# Shaping a minibinder against a DUF551 protein

The starting design is a helical minibinder of 93 residues, modelled against a DUF551 domain-containing protein from *Acetobacter oeni*.

Target sequence: MSETTSEMIEAAARVLCENQGFAPDGDDSECQSEMGVNWRAFEFDAKQAIGAANSVSPSPWQKIEAVPSGDEIFLAATIDGRVMVVRGNILQNMMRKDTPAHLQFPATHWMPLPAAPKVNDE

Starting binder: SVEAIREFVENVQAVYNKENGTDFTIAELVKKGLITDSIVEKGFSSLSEEKQKKLFDYAKKDFDVKDYDDLIEFLKLVVMNEAFNAEEAARAA

The binder's helix 5 lies across the target, with Leu77 against target Met84, Val86 and Met94. Binder Ile5, Tyr58, Phe63 and Val78 gather around target Leu103, while binder Asp64 and Asp70 form salt bridges with target Arg87. All structures here are computer models, and every effect on binding is predicted by scoring them rather than measured.

Each round makes substitutions in the binder and compares the result with the current lead, the best design so far.

## Helix 5 and its neighbours

What happens when N81E puts an acid on helix 5? Computed binding drops sharply. Asn81 hydrogen-bonds to target Arg82 and the backbone of target Gln104, whereas the variant has no reliable placement. Glutamate might seem a good partner for arginine, but it cannot donate a hydrogen bond, which the backbone here may require.

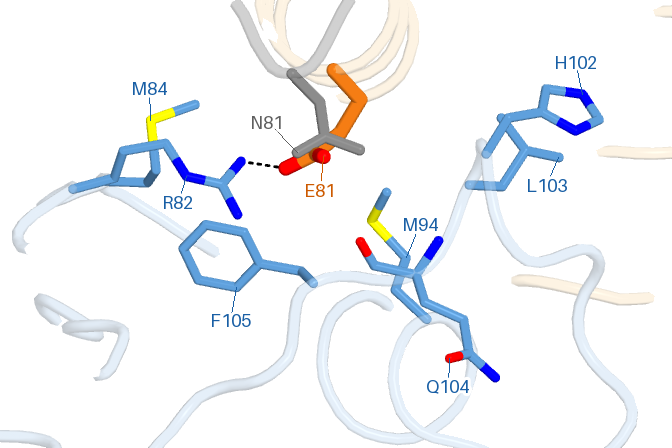
N81E is shown near target Arg82 and Gln104, with the old side chain gray, the new one orange and target residues blue. Here and below, any dashes link polar atoms that lie close in one sampled model; a bond that most other predictions lack is treated as absent in the text.

How does F74P, in the same helix, fare? It is far inferior by the score. Phe74 only grazes target Ile90, yet with proline the model cannot settle on a complex. Proline lacks a backbone NH and disrupts helices, so it may distort the binding face, besides removing a large hydrophobic ring.

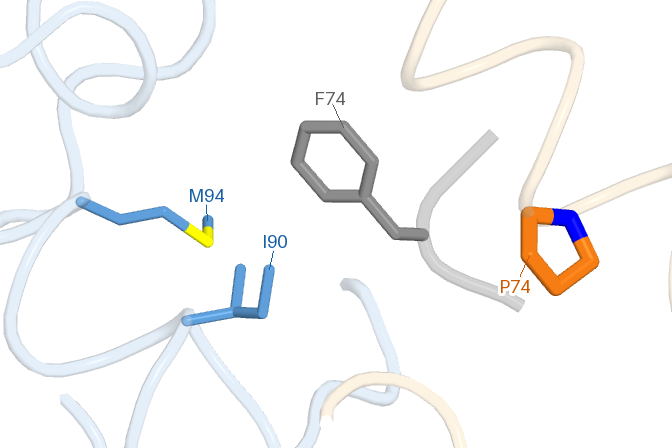
F74P is shown beside target Ile90 and Met94.

What do D64H and V65I do in the loop before helix 5? Together they send computed binding far down, leaving the pose uncertain. Asp64 engages target Arg87 and Asn89, though it lies near the like-charged target Asp71. Val65 just brushes target Arg87 and Ile90. Lost polar contacts or a crowded loop could be responsible, and the pair cannot be separated.

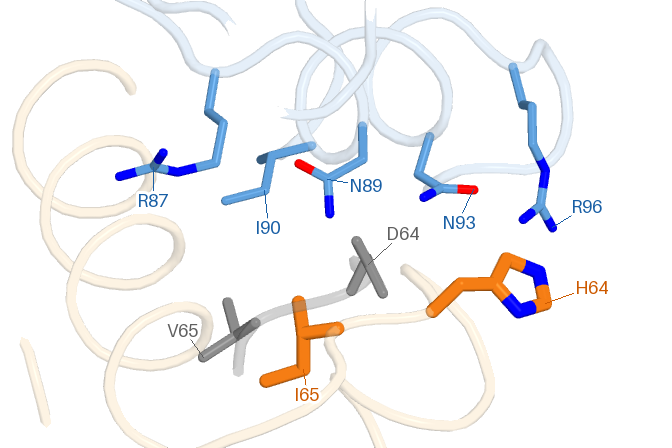
D64H and V65I appear with target Arg87, Asn89 and Ile90.

Farther along helix 5, what is the effect of F84D? The variant is inferior by the score and has no dependable pose. Phe84 rests against target Asp80 and Arg82. Aspartate gives up that broad surface and brings a negative charge toward the target's own aspartate, probably outweighing any attraction to the arginine. The starting design remains the current lead.

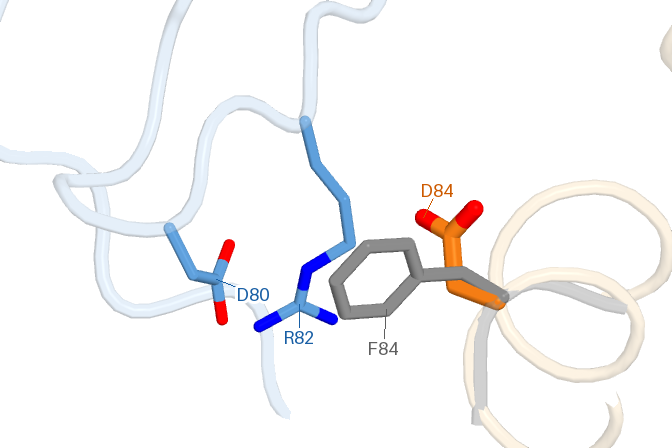
F84D is overlaid on the earlier design's pose, beside target Asp80 and Arg82.

What follows when K31F in helix 2 accompanies N81K? Computed binding goes up, and both substitutions carry forward. Lys31 has no consistent contact, but Phe31 leans on target Arg82 and makes a backbone hydrogen bond with it. Lys81 leaves that arginine, hydrogen-bonds to the backbone of target Ala101 and Gln104, and lies along the target loop from His102 to Pro106. Its long stem and donor tip seem suited to this loop, though the credit belongs to the pair. Binder Leu77 also gains target Phe105, while binder Val2 loses target His102.

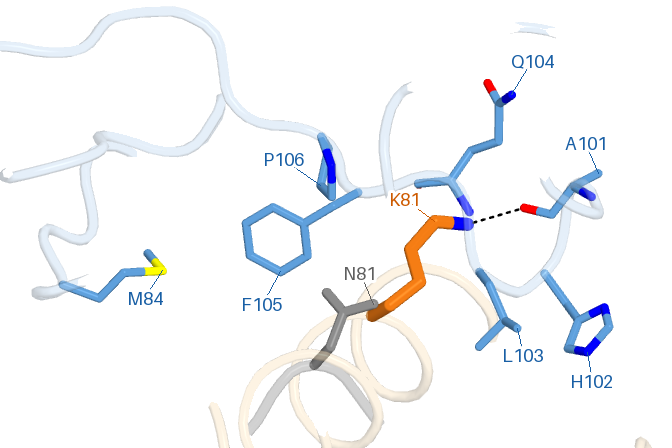
N81K is shown along the target loop from Ala101 to Pro106.

What does D70Q change near the start of helix 5? The variant is superior by the score and becomes the current lead. Asp70 has a salt bridge with target Arg87 and touches target Ile90, whereas neutral Gln70 simply lies against the arginine. Binder Glu73 now supplies the salt bridge. The charge pairing may work better from there, with one less acid in the neighbourhood of target Asp71.

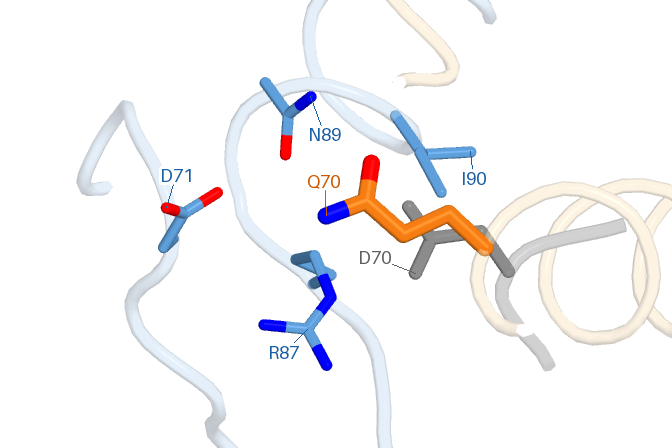
D70Q appears with target Asp71, Arg87, Asn89 and Ile90.

## Around target Ile90, Met94 and Leu103

How does helix 4 respond to Y58K with F63Q? Computed binding falls steeply. Tyr58 touches target Leu103, and Phe63 spans target Asn93, Met94, Thr99 and Leu103. Lys58 finds no lasting partner, and Gln63 makes only a backbone hydrogen bond to Asn93. Binder Lys81 also loses its bond to target Ala101. Removing both rings probably uncovers a hydrophobic patch that polar side chains serve poorly.

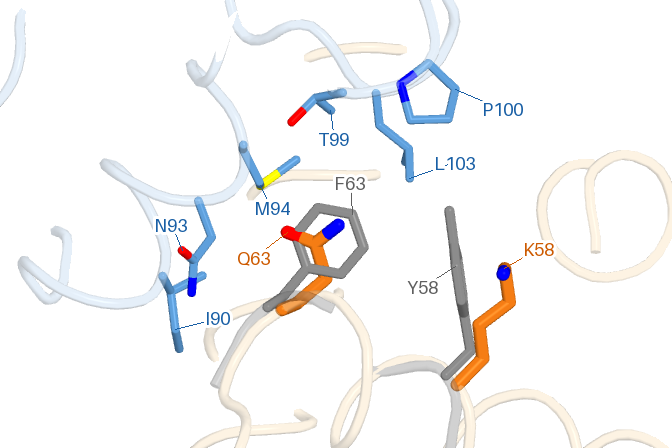
Y58K and F63Q are shown with target Asn93, Met94, Thr99 and Leu103.

What comes of combining Q70L and V78K on helix 5? The result is far inferior by the score, with no trustworthy placement. Gln70 lies against target Arg87 and Val78 against target Leu103. One substitution puts hydrocarbon beside a charge, and the other puts a charge beside hydrocarbon. Burying lysine looks the costlier, but this round does not isolate it.

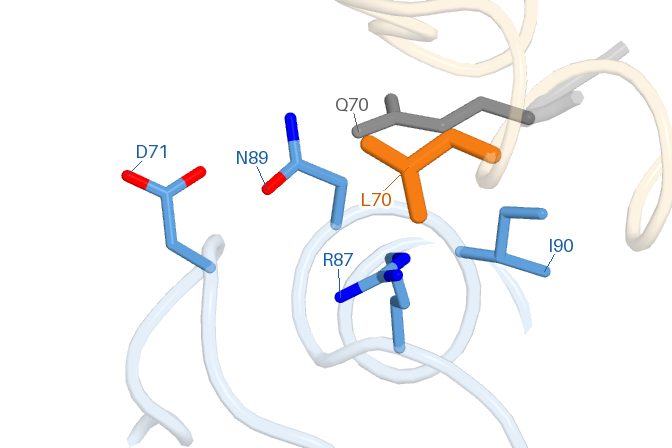
Q70L is shown near target Asp71, Arg87, Asn89 and Ile90.

What if D64G and F74G introduce glycine at both positions? Computed binding goes down a long way, and the pose becomes unresolved. In the current lead, Asp64 hydrogen-bonds to target Asn89, and Phe74 sits on target Ile90 and Met94. Glycine offers neither side-chain contact and loosens the backbone, so lost contacts and a less stable helix may both contribute.

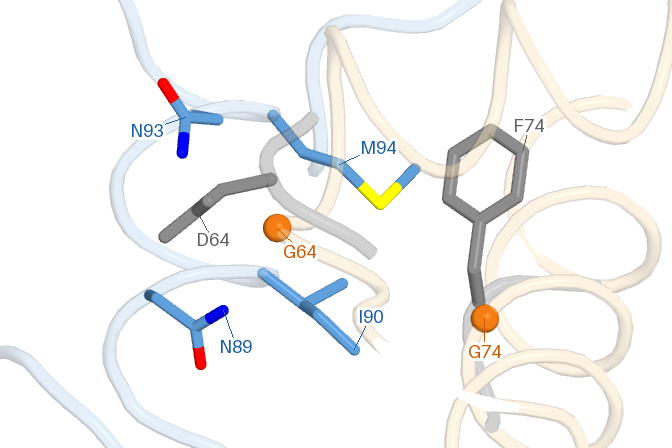
D64G and F74G are overlaid on the earlier pose, with target Asn89, Ile90, Asn93 and Met94.

How does F63V do on its own? It is inferior by the score. Val63 touches target Ile90 and Asn93, with a backbone hydrogen bond to the latter, but misses target Met94, Thr99 and Leu103, all of which the ring reaches. Binder Lys81 again loses target Ala101, and gains elsewhere do not compensate. The site appears to need reach as well as hydrophobicity.

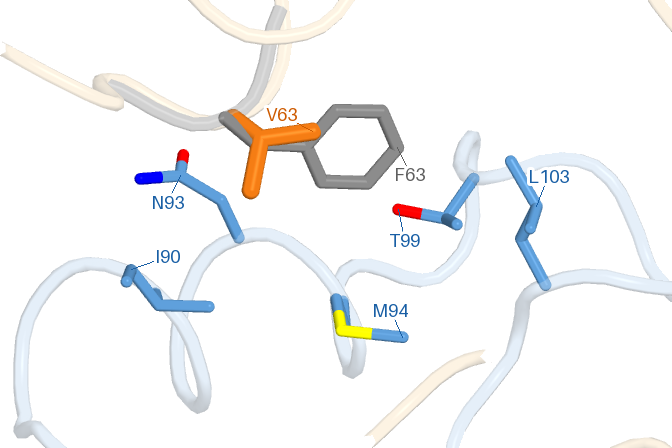
F63V appears among target Ile90, Asn93, Met94, Thr99 and Leu103.

Where does I5V in helix 1, paired with L77H, leave the design? Computed binding is much lower, and no convincing complex emerges. Ile5 touches target Leu103, while Leu77 meets target Met94 and Phe105. Valine shortens one contact, and histidine brings a polar ring into the other. The histidine seems the greater disturbance, although neither is tested alone.

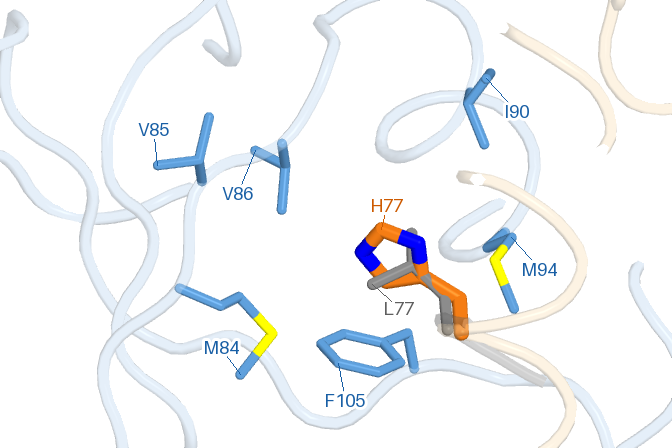
L77H is overlaid on the earlier pose, near target Met84, Val86, Met94 and Phe105.

## The rim of the interface

What difference does D69T make at the start of helix 5? Computed binding is essentially unchanged, so the current lead keeps its aspartate. Neither side chain makes sustained contact with the target, which probably explains why removing the charge matters so little.

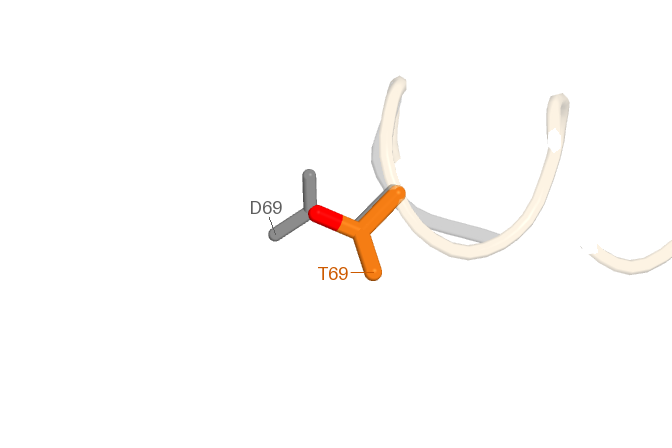
D69T is shown with no target residue close enough to draw.

What results from V2M together with F31R? The pair is superior by the score and enters the current lead. Met2 settles against target His102, which valine only skims. Arg31 hardly meets target Arg82, giving up the packing and backbone hydrogen bond seen with phenylalanine. Binder Phe84 gains target Ile79, while binder Lys81 slips off His102 and binder Glu87 approaches the like-charged target Asp80. These mixed changes do not clearly explain the gain.

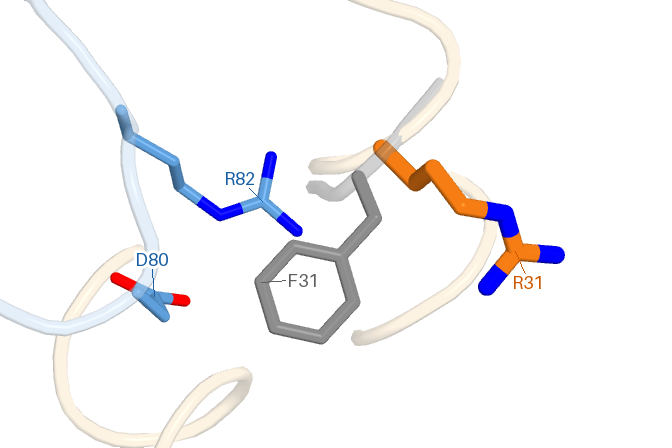
F31R appears near target Asp80 and Arg82.

How does K66R compare, in the loop before helix 5? The score stays about level, and lysine is retained. Both side chains form a salt bridge with target Asp71, suggesting that either form of positive charge serves here.

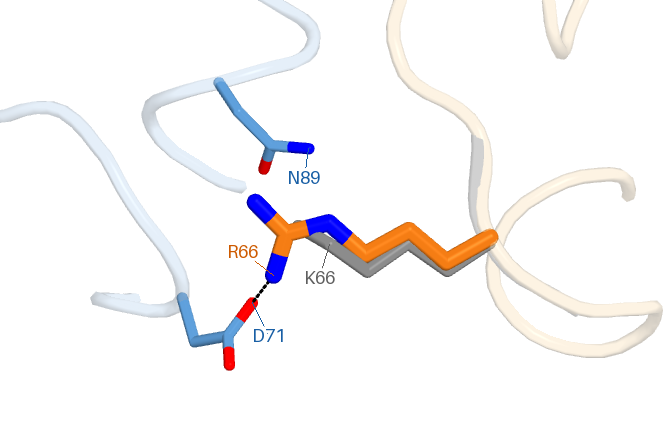
K66R is shown with target Asp71 and Asn89.

What do M2V and F84Y do in combination? Computed binding hardly moves, and neither is adopted. Val2 largely lets go of target His102, while Tyr84 covers target Ile79, Asp80 and Pro106 just as phenylalanine does. Given the earlier loss with aspartate, the ring looks like the useful feature, with room for a hydroxyl.

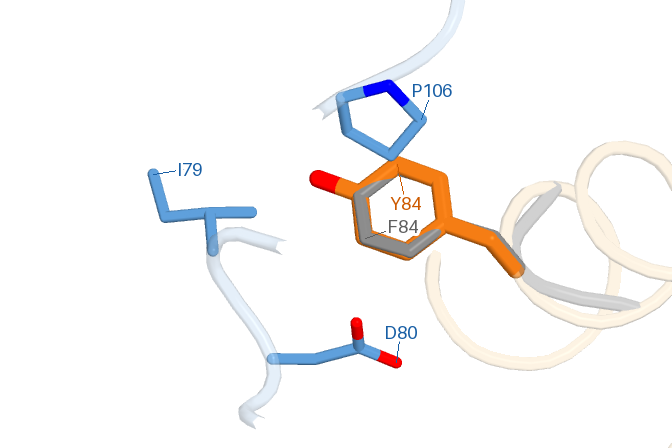
F84Y is shown against target Ile79, Asp80 and Pro106.

## The helices facing the target's strands and His102 loop

How does helix 5 take L77D and E87D? The variant is far inferior by the score and cannot be placed reliably. Leu77 nestles against target Val86, Met94 and Phe105, where aspartate would probably be buried without a partner. Binder Glu87 forms a salt bridge with target Arg82, which a shorter acid might miss. Both rounds that make position 77 polar fare badly, though each includes a second substitution.

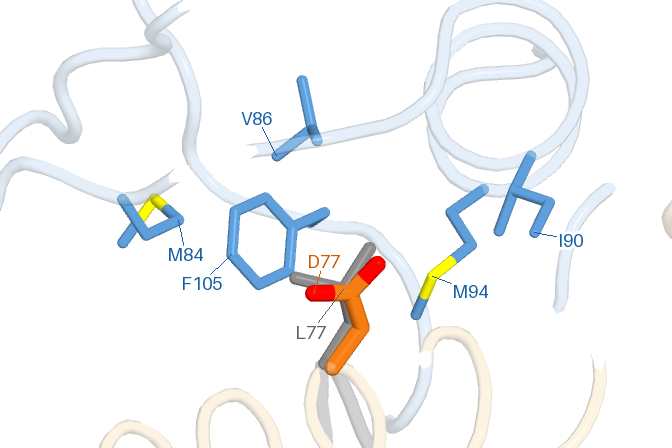
L77D is overlaid on the earlier pose, among target Met84, Val86, Ile90, Met94 and Phe105.

What does M2V do by itself? It is roughly tied with the current lead, so methionine stays. Contact with target His102 fades at position 2, but binder Lys81 picks it up. Since undoing V2M makes so little difference, the earlier gain probably comes mainly from F31R, for reasons the contacts leave unclear.

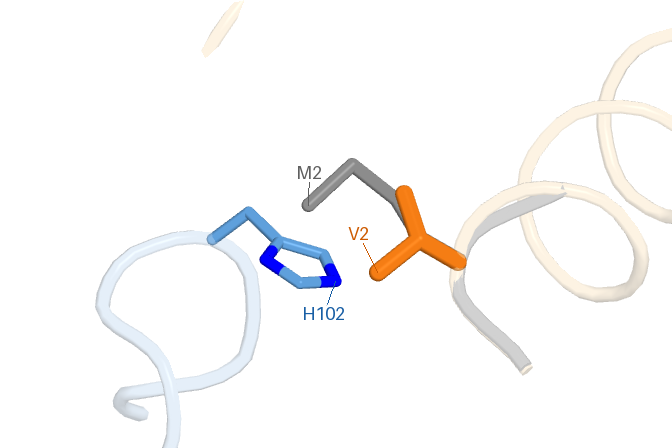
M2V appears beside target His102.

What happens to the helix 5 face with M80I and K81Q? Computed binding declines heavily. Ile80 keeps target Met84 but loses methionine's contact with target Phe105. Gln81 hydrogen-bonds to target Arg82 and the Gln104 backbone, as the original asparagine does, but gives up lysine's bond to target Ala101 and its packing along the loop. Binder Leu77 loses Phe105 too. The pair seems to loosen the hold on this loop, with each substitution's share unknown.

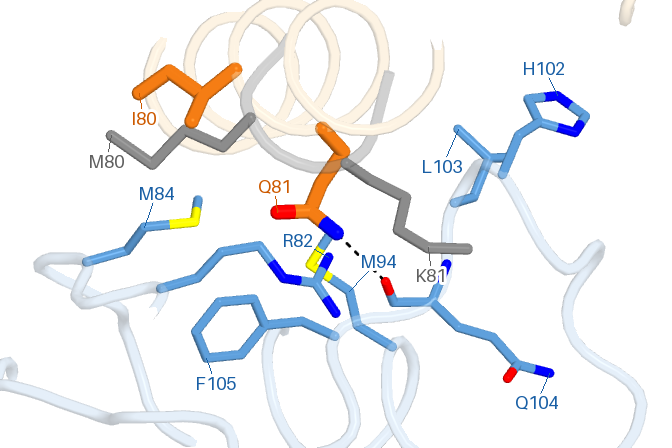
M80I and K81Q are shown with target Arg82, Met84, Gln104 and Phe105.

## The resulting complex

The best design carries V2M, K31R (by way of phenylalanine), D70Q and N81K. It is far superior to the start by the score, and its interface is predicted with confidence.

Final binder: SMEAIREFVENVQAVYNKENGTDFTIAELVRKGLITDSIVEKGFSSLSEEKQKKLFDYAKKDFDVKDYDQLIEFLKLVVMKEAFNAEEAARAA

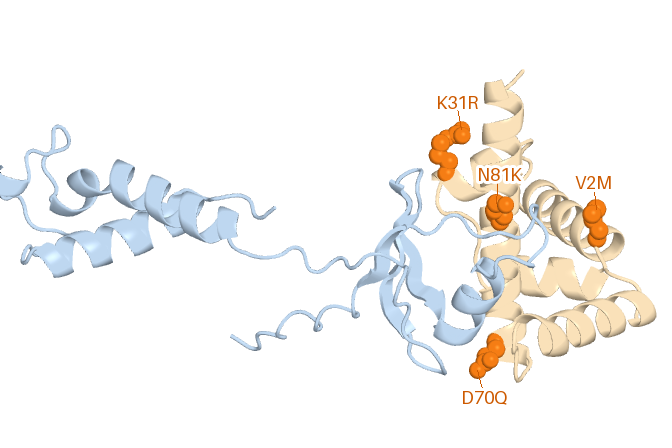
The whole final complex shows the target in pale blue, the binder in pale orange and side chains that differ from the start as orange spheres.

## What this target wants

The predictions favor hydrophobic cover over target Met84, Val86, Ile90, Met94, Leu103 and Phe105. Binder Phe63, Phe74, Leu77 and Met80 provide much of it, with Ile5, Tyr58 and Val78 surrounding Leu103. Position 63 does best with a large ring among the side chains tried, and position 84 accepts phenylalanine or tyrosine. Lysine is favored at binder position 81, where it can lie along the target loop and bond to its backbone, although that evidence comes from paired substitutions.

Around the rim, the models favor neutral Gln70 with Glu73 pairing to target Arg87, Asp64 bonding to target Asn89, and lysine or arginine at binder position 66 facing target Asp71. Arg31 is preferred to phenylalanine without an evident reason, while binder positions 2 and 69 tolerate the changes tried.

The predictions argue against acids at binder positions 81 and 84, a small side chain at 63, and proline within helix 5. Paired substitutions also caution against glycine at 74, replacing Asp64, and putting polar or charged groups into the hydrophobic centre at 58, 63, 77 or 78.